The target was interleukin-4 from cyprinoid fish, a helical cytokine, and the sequence used may represent only part of the protein. Its site consisted of a largely helical, hydrophobic surface bordered by charged side chains and short loops.

Target sequence: MGINMQPSMRTFLLLALTLVAVNGSKPKVEKILLMETIENVDKILQDRSERSEKILNQFVTDTFPSGSCSKETLCRAAMVLKSTHLNQTVLHRNLYAYAIYTGHQNCSVPASVKHPMKEFLTKIKKCCQLRNNVHVK

Starting minibinder of 68 residues: SLTIAEQATILLKELAAVKAATTDKDKLIKATEETLAEMDKIDEENGHNSPNLGIDMAILKVFKGDLQ

Predicted starting complex, target first:
């Protein structure tokens, strides 16, 4: 008795299952989420508004110690962004979407040095670029 | 209660009915795209709180690219 949804919900579920069933789709979905995150970072760094200045003046926990970059470090970055002025942004949504899609959720954030938001966003972008290059080959 | 095999049979019958009602993949993609766009507007109004929407939109983009 697993089918008790309304027809429109069932149609959407069947479409989603069809789309996910394609072998090799997971790396392509990951690539799109990473690229959109990079674009979101670029828009924030290029924005010269007073709102952007307020965002960039924040200091945040560095989740990329010693230049580390992994699915886990990006999940931690999403958790840090949740406690900042970037909480309700497409950047946070996309980064957290990537974390969830790659099997990470509610990652704990170890204590670490704090860096300016501008530096933190640059590290997010760099990590996203590095992870995208894993799928190029 | 229904067995796993009976549940699978019901799902396959529902899928076939959906496929018969939809003349091609392009129409299904377009309808899904319009639905996700409406959900994205709502999510924007709610402060971008739905990461699963971001995943669904990315999945659709992959599916569209694979049709070319």
């Amino acid at each position: 008795m697993g089918i008790n949804m309304q027809p429109s919900m069932r149609t959407f579920l069947l479409l989603a299952l069809t789309l996910v069933a394609v072998n090799g789709s997971k790396p392509k979905v990951e690539k799109i989420l990473l690229m959109e995150t990079i674009e979101n970072v670029d828009k924030i760094l290029q924005d010269r508004s007073e709102r952007s200045e307020k965002i960039l003046n924040q200091f945040v926990t560095d989740t990329f110690p010693s230049g580390s970059c992994s699915k886990e470090t990006l999940c931690r970055a999403a958790m840090v962004l949740k406690s900042t002025h970037l909480n309700q942004t497409v950047l946070h949504r996309n980064l957290y979407a990537y974390a969830i899609y790659t099997g990470h959720q509610n990652c704990s954030v170890p204590a670490s040095v704090k860096h300016p938001m501008k530096e933190f966003l640059t590290k997010i972008k760099k990590c996203c670029q590095l992870r995208n290059n894993v799928h190029v080959k | 209660s229904l067995t796993i095999a009976e549940q699978a049979t019901i799902l396959l019958k529902e899928l076939a009915a959906v496929k018969a009602a939809t003349t091609d993949k392009d129409k299904l993609i377009k309808a899904t795209e319009e639905t996700l766009a409406e959900m994205d507007k709502i999510d924007e109004e709610n402060g971008h709180n739905s990461p699963n929407l971001g995943i669904d939109m990315a999945i659709l983009k992959v599916f569209k690219g694979d049709l070319q």

All structures and effects on binding were computed rather than measured. In the starting model, the binder's third helix laid P51, I55, A58, I59 and V62 across a target patch that included V29, I32, L33, A97 and I100. Salt bridges joined binder D40 and D43 to target R93, binder K61 to target E36, and binder D66 to target K28. Each design was made by editing the template, meaning the best binder up to that point, and was compared with it.

The first design carried L28I, in the second helix, where the leucine rested against target L15. Predicted binding was essentially unchanged, and the starting binder remained the template. The binder moved and the isoleucine held no lasting contact, which suggested that the leucine's contact had contributed little.

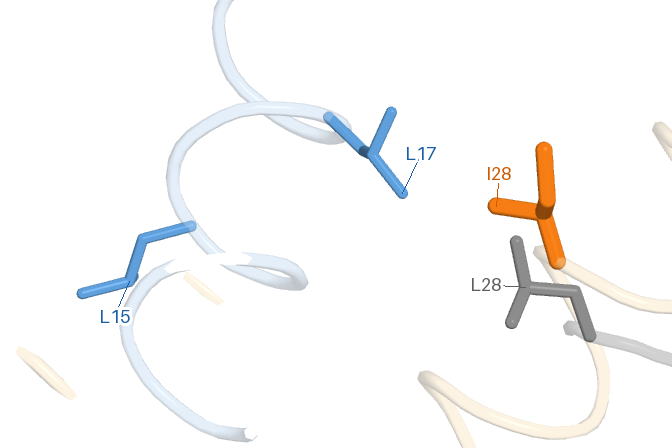
L28I beside target L15 and L17, with the old side chain in gray, the new one in orange and target residues in blue. These views use one predicted model apiece and draw its polar contacts as dashes; the text goes by what most predictions agree on, which may be fewer bonds.

L11Y/N52K altered a first-helix leucine that grazed target L14 and a third-helix asparagine that grazed target I100. The modelled interface improved, and both edits were carried forward. In a rearranged complex, Y11 lay against target T18 and L19, whereas K52 had no regular partner. Binder L28 and I29 also gained target F12, and binder I42 reached target I3. The larger aromatic ring may have extended the hydrophobic contact, but neither edit was tested alone.

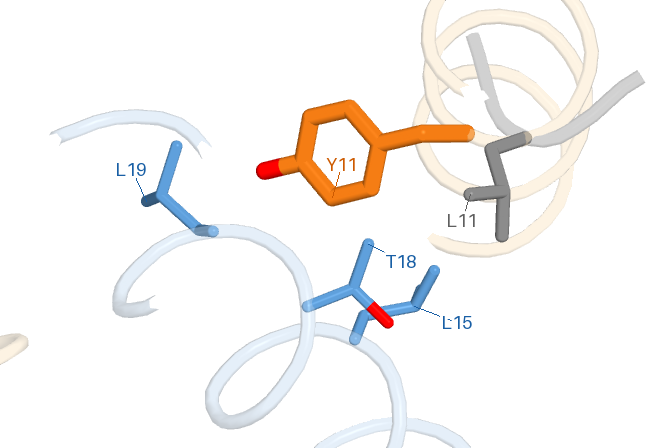
L11Y with target L15, T18 and L19, the old binder superimposed on the new pose.

D40S replaced a second-helix aspartate that formed a salt bridge with target R93. Predicted binding was weaker, so the aspartate stayed. The serine still hydrogen-bonded to the arginine, but binder D43 lost its own salt bridge, and binder H48 parted from target Q88 and T89. New hydrogen bonds between binder N49 and target Q88 apparently did not compensate for the loss of charge pairing.

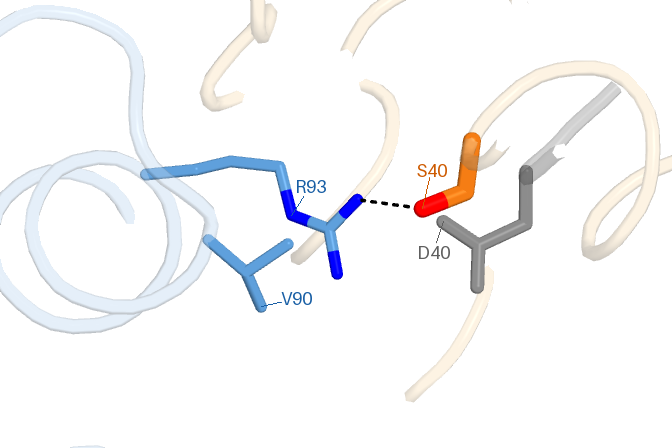
D40S with target V90 and R93.

In the third helix, M57W exchanged a methionine that only brushed target R93 for tryptophan. The edit was predicted to be deleterious and was discarded. The indole found no stable partner on the target, and the contacts offered no clear explanation for the decline.

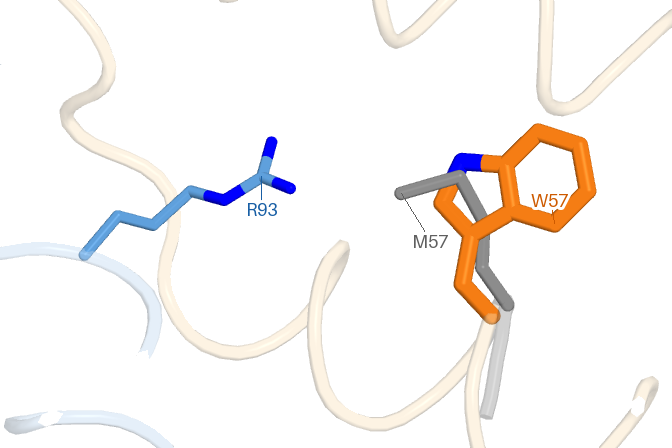
M57W near target R93.

A31L/F63L combined an edit in the second helix, where alanine lay at the edge of target M9, with one in the third, where phenylalanine sat against target F12, A16 and L19. Predicted affinity decreased sharply, and the pair was rejected. Neither leucine engaged the target, and the displaced binder lost contacts from I29 to target F12, D43 to target R93 and H48 to target Q88. Loss of the aromatic packing was a plausible cause, although added bulk at position 31 could equally have been responsible.

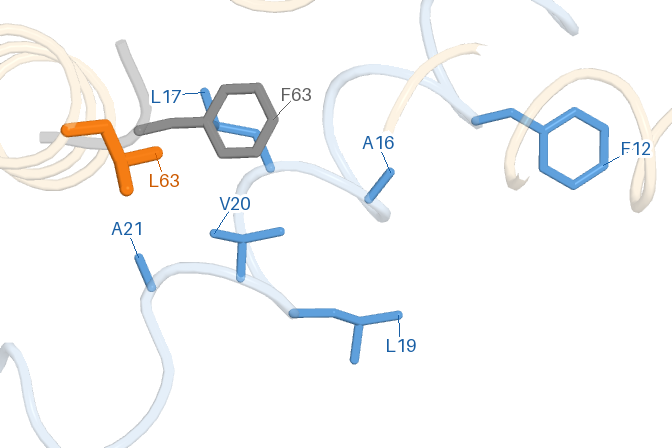
F63L among target F12, A16, L17, L19, V20 and A21.

A58K placed a lysine in the third helix where alanine had nestled against target I32 and L33. The modelled interface deteriorated markedly, and alanine was retained. The lysine kept both contacts and added a salt bridge to target E36 and a hydrogen bond to target N94, but brought its positive charge close to target R93. The binder moved, and its D40 salt bridge was among the contacts lost. Repulsion and crowding probably outweighed the new polar bonds.

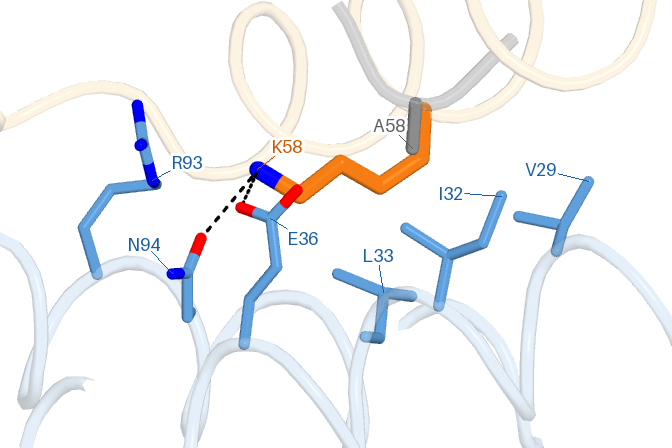
A58K with target V29, I32, L33, E36, R93 and N94.

I59K introduced lysine at the adjacent position, where isoleucine had contacted target A16, L17 and V29. Predicted binding was stronger, and this design became the template. K59 lay along target L19, V22 and V29, while binder D43 and K61 pressed more closely on target R93 and E36, respectively. The new arrangement gave up the contacts of binder L28 and I29 with target F12, as well as the salt bridge of binder D40. Lysine may have suited this spot because its methylene groups can cover hydrophobic residues while its amine remains in water.

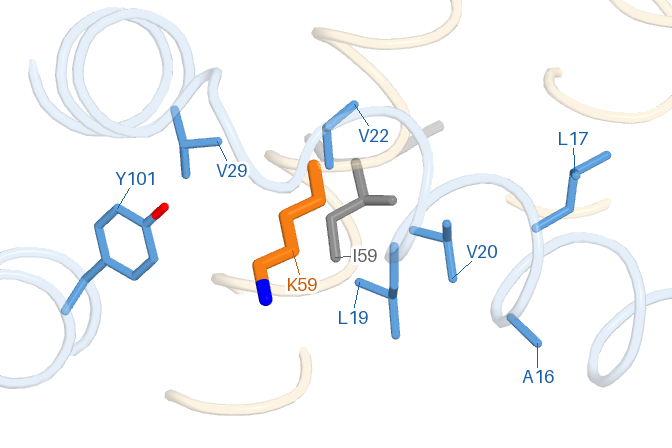
I59K with target A16, L17, L19, V20, V22, V29 and Y101.

The next design, T32W, enlarged a second-helix threonine that made marginal contact with target L14. Predicted binding was reduced, and the edit was dropped. The tryptophan merely skimmed target L14 and T18, so it seemed to add a large hydrophobic surface without burying it.

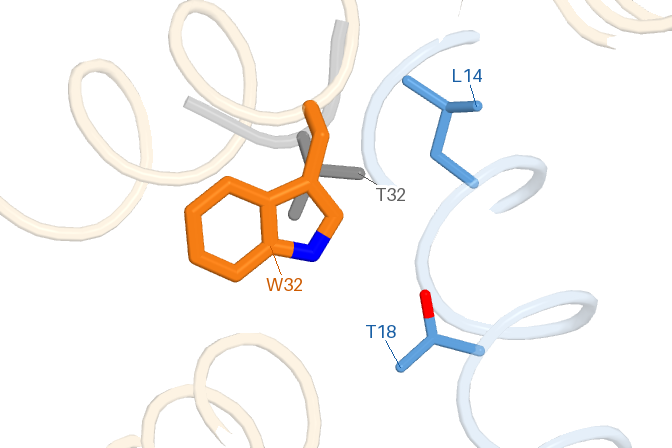
T32W beside target L14 and T18.

In the loop preceding the third helix, G47N gave a side chain to a glycine that lightly touched target Q88. This was predicted to be neutral, leaving the template as it was. The asparagine settled against Q88 as the binder repositioned, but contact with that polar loop residue appeared to be worth little.

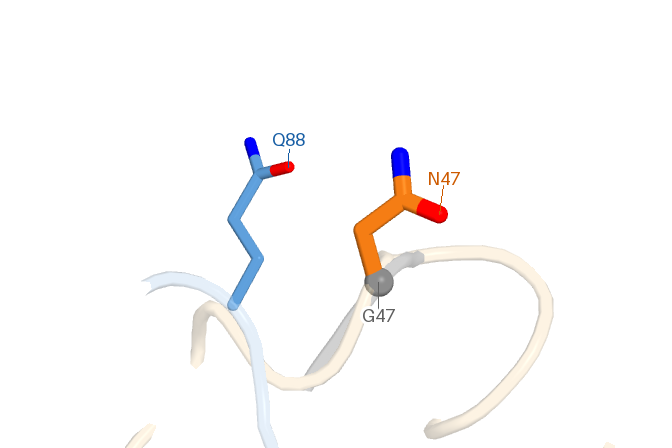
G47N next to target Q88.

E14K reversed the charge of a first-helix glutamate that, in the template, leaned on target M9. Predicted affinity increased, and the edit joined L11Y/N52K/I59K. The binder adopted a different placement in which the lysine had no persistent contact with the target. No direct interaction accounted for the gain, which may have arisen from the repositioning or from longer-range electrostatics.

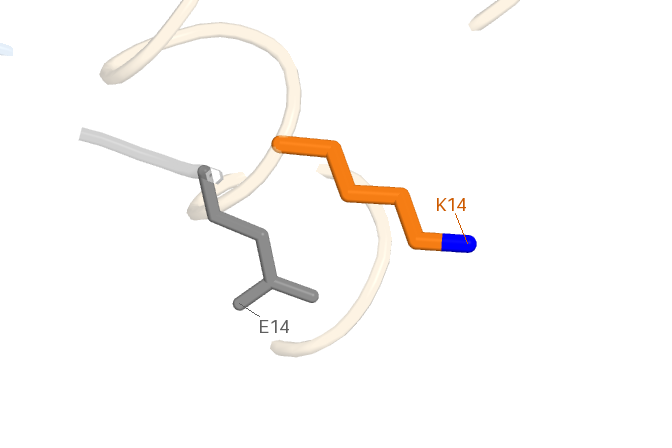
E14K, with the old binder overlaid on the new pose and no target residue near enough to be drawn.

S50D put a carboxylate on a loop position where serine had only just reached target R93. The modelled interface was neither better nor worse, and serine was kept. Although the binder moved, the aspartate remained at the fringe of the arginine and formed no salt bridge, so a nearby opposite charge was apparently not enough.

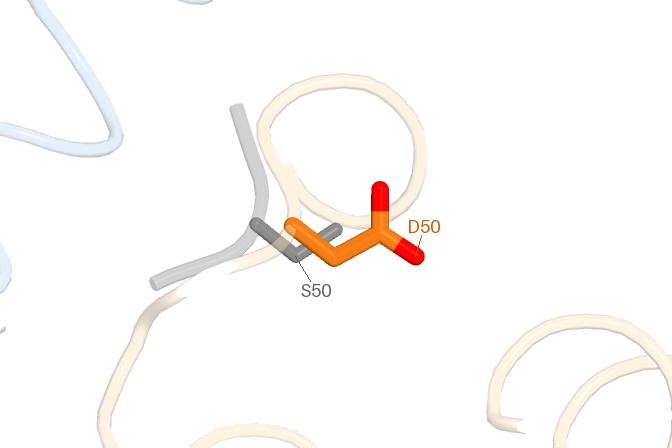
S50D, with no target residue close enough to be shown.

G54E installed glutamate at a third-helix glycine in slight contact with target L33 and R93. Predicted binding was much weaker, and the edit was not adopted. The glutamate contacted target L33, R93 and A97 and formed a salt bridge with the arginine, but it also approached the like charge of target E36. Binder K59 lost target V29 as the complex adjusted. Besides the repulsion, a long side chain here may have prevented the helix from lying close to the target.

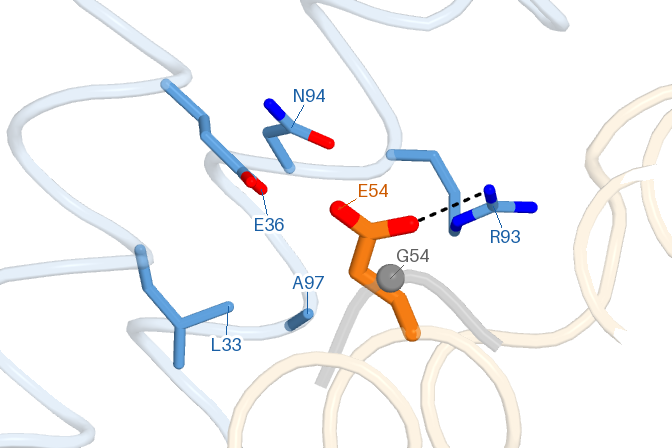
G54E among target L33, E36, R93, N94 and A97.

L12F/G54L changed the same glycine to leucine and also replaced a first-helix leucine that abutted target V20. The pair was predicted to be strongly deleterious and was set aside. Binder F12 made no sustained contact, and L54 met target R93 and N94. In the altered pose, binder H48 gained a hydrogen bond to target R93 but left target Q88 and T89. The result fitted a lack of room at position 54 even for an uncharged residue, though L12F may have shared the blame.

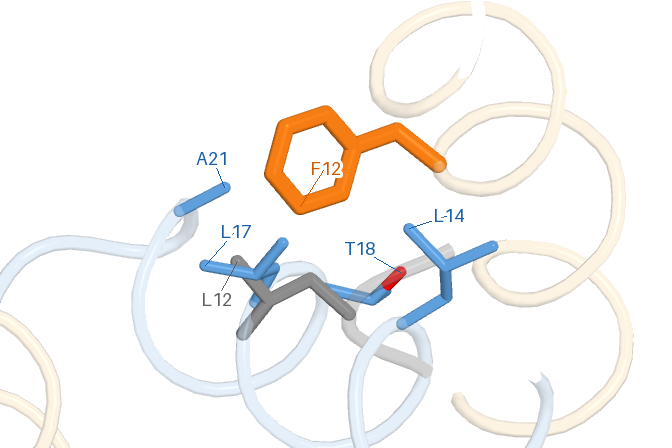
L12F with target L14, L17, T18 and A21, the old binder superimposed on the new pose.

L60I swapped isomers at a third-helix position that had no consistent contact with the target. Predicted affinity stayed about level, and the template stood. Isoleucine was likewise unengaged, which probably explained the indifference.

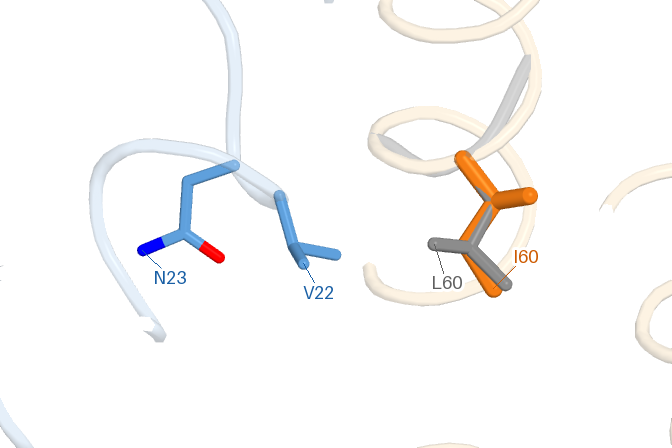
L60I near target V22 and N23.

At the start of the third helix, P51A removed a proline ring that rested on target Y96, A97 and I100. Predicted binding was unchanged, and proline remained. Alanine preserved the contacts with Y96 and A97, suggesting that reaching I100 from this position was dispensable.

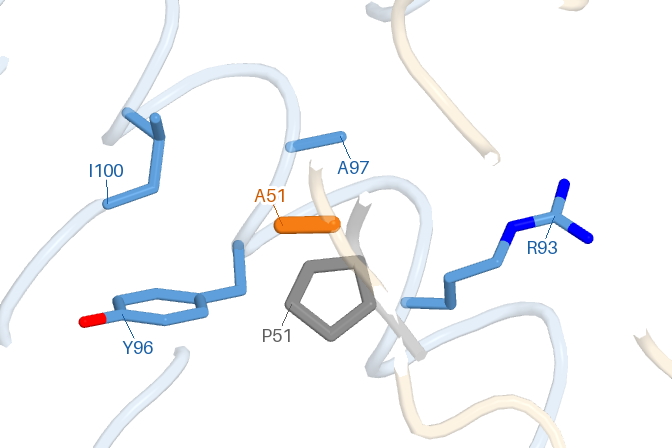
P51A with target R93, Y96, A97 and I100.

G47S returned to the loop glycine, which by then skirted both Q88 and T89 of the target. The edit was predicted to be neutral and was not carried forward. Serine lay against Q88 much as asparagine had, again with no evident benefit.

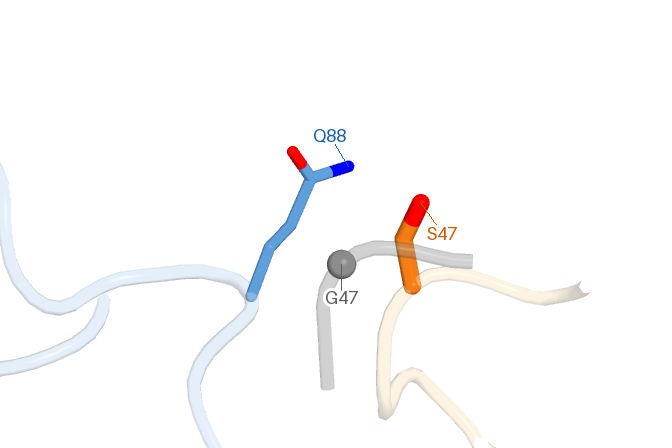
G47S next to target Q88.

G47H/P51M enlarged both that glycine and the proline seated on target Y96, A97 and I100. The modelled interface was of similar quality, so the template was retained. Histidine contacted target Q88, and methionine added target R93 to the proline's partners, while binder I55 lost target I100. Both positions seemed to have room for larger residues, although opposing effects could not be excluded.

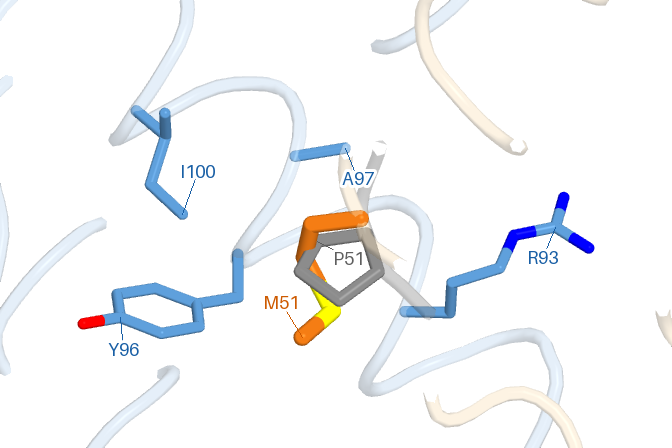
P51M with target R93, Y96, A97 and I100.

G54Q/A58M lengthened two residues a helical turn apart, the glycine bordering target L33 and R93 and the alanine set against target I32 and L33. Predicted binding was greatly reduced, and both edits were rejected. The binder could not be placed reliably on the target, so no new contacts could be assigned. Obstruction of the closely fitting helix face would agree with the earlier designs at both positions, but the two contributions could not be separated.

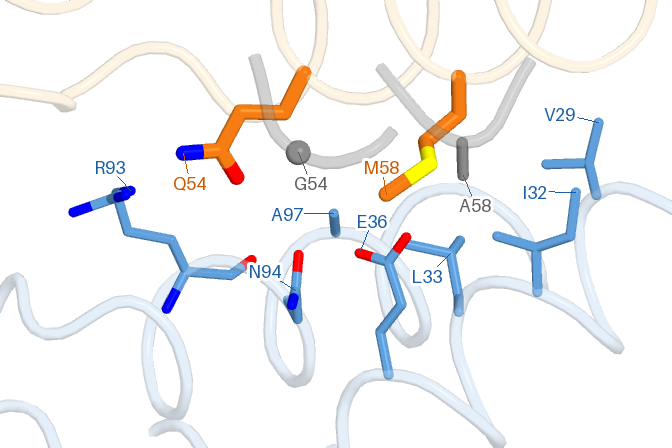
G54Q/A58M with target V29, I32, L33, E36, R93, N94 and A97.

F63N replaced the third-helix phenylalanine, which in this template no longer held on to the target. Predicted binding was about the same, and the edit was not kept. The asparagine hydrogen-bonded to the backbone of target N23, and a change of pose brought binder L12 and L60 onto target V22. The ring thus appeared dispensable in this arrangement, whatever its role when A31L/F63L was tested.

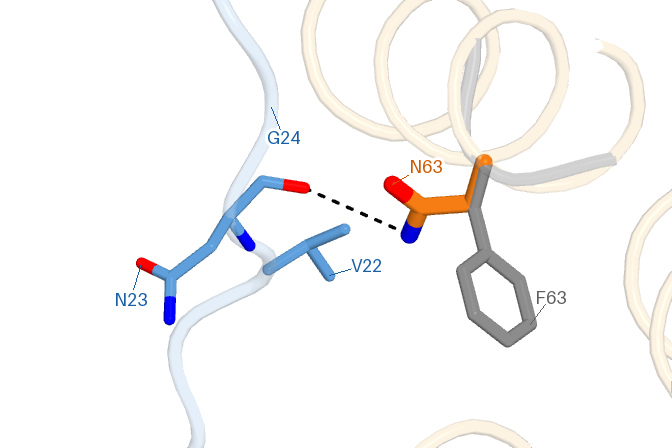
F63N with target V22, N23 and G24, the old binder overlaid on the new pose.

The best design overall carried L11Y/E14K/N52K/I59K. Its predicted binding was much stronger than that of the starting binder, and its interface was modelled with confidence.

Final sequence: SLTIAEQATIYLKKLAAVKAATTDKDKLIKATEETLAEMDKIDEENGHNSPKLGIDMAKLKVFKGDLQ

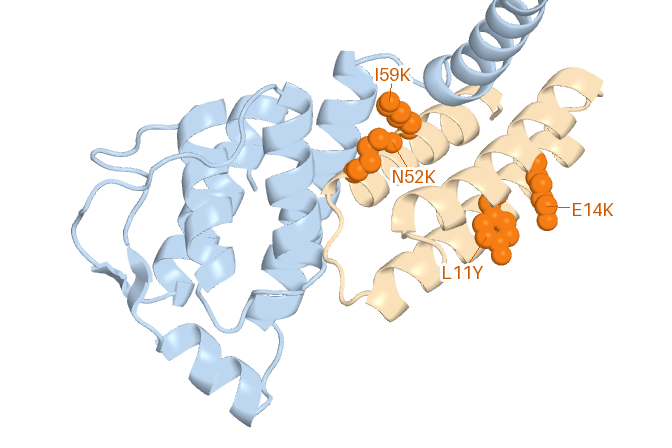
The whole final complex, with the target in pale blue, the binder in pale orange and the side chains that differ from the start as orange spheres.

Taken together, the predictions favored a binder whose third helix lay close against the target's hydrophobic patch. Nonpolar P51 and I55 between them covered target Y96, A97, I100 and Y101, A58 met target I32 and L33, and V62 met target G24, K28 and V29. Lysine was preferred to isoleucine at binder position 59, beside target V29. Complementary charges surrounded this core, with binder D43 paired to target R93, K61 to target E36 and D66 to target K28. Binder H48 covered target Q88, T89, V90 and R93, while binder L12 and K19 reached target V20 and L19, respectively. Many of these positions were never edited, so their roles rested on the models alone.

The predictions also favored lysine at binder position 14 and the Y11/K52 pair, although none of these was a steady contact in the final complex, and aspartate over serine at position 40 while it paired with target R93. Extra contacts at positions 47, 51 and 63 brought no predicted gain, and tryptophan at the peripheral positions 32 and 57 was disfavored. Above all, the predictions favored keeping glycine at 54 and alanine at 58, since every design that enlarged either, alone or alongside another edit, had far weaker predicted binding.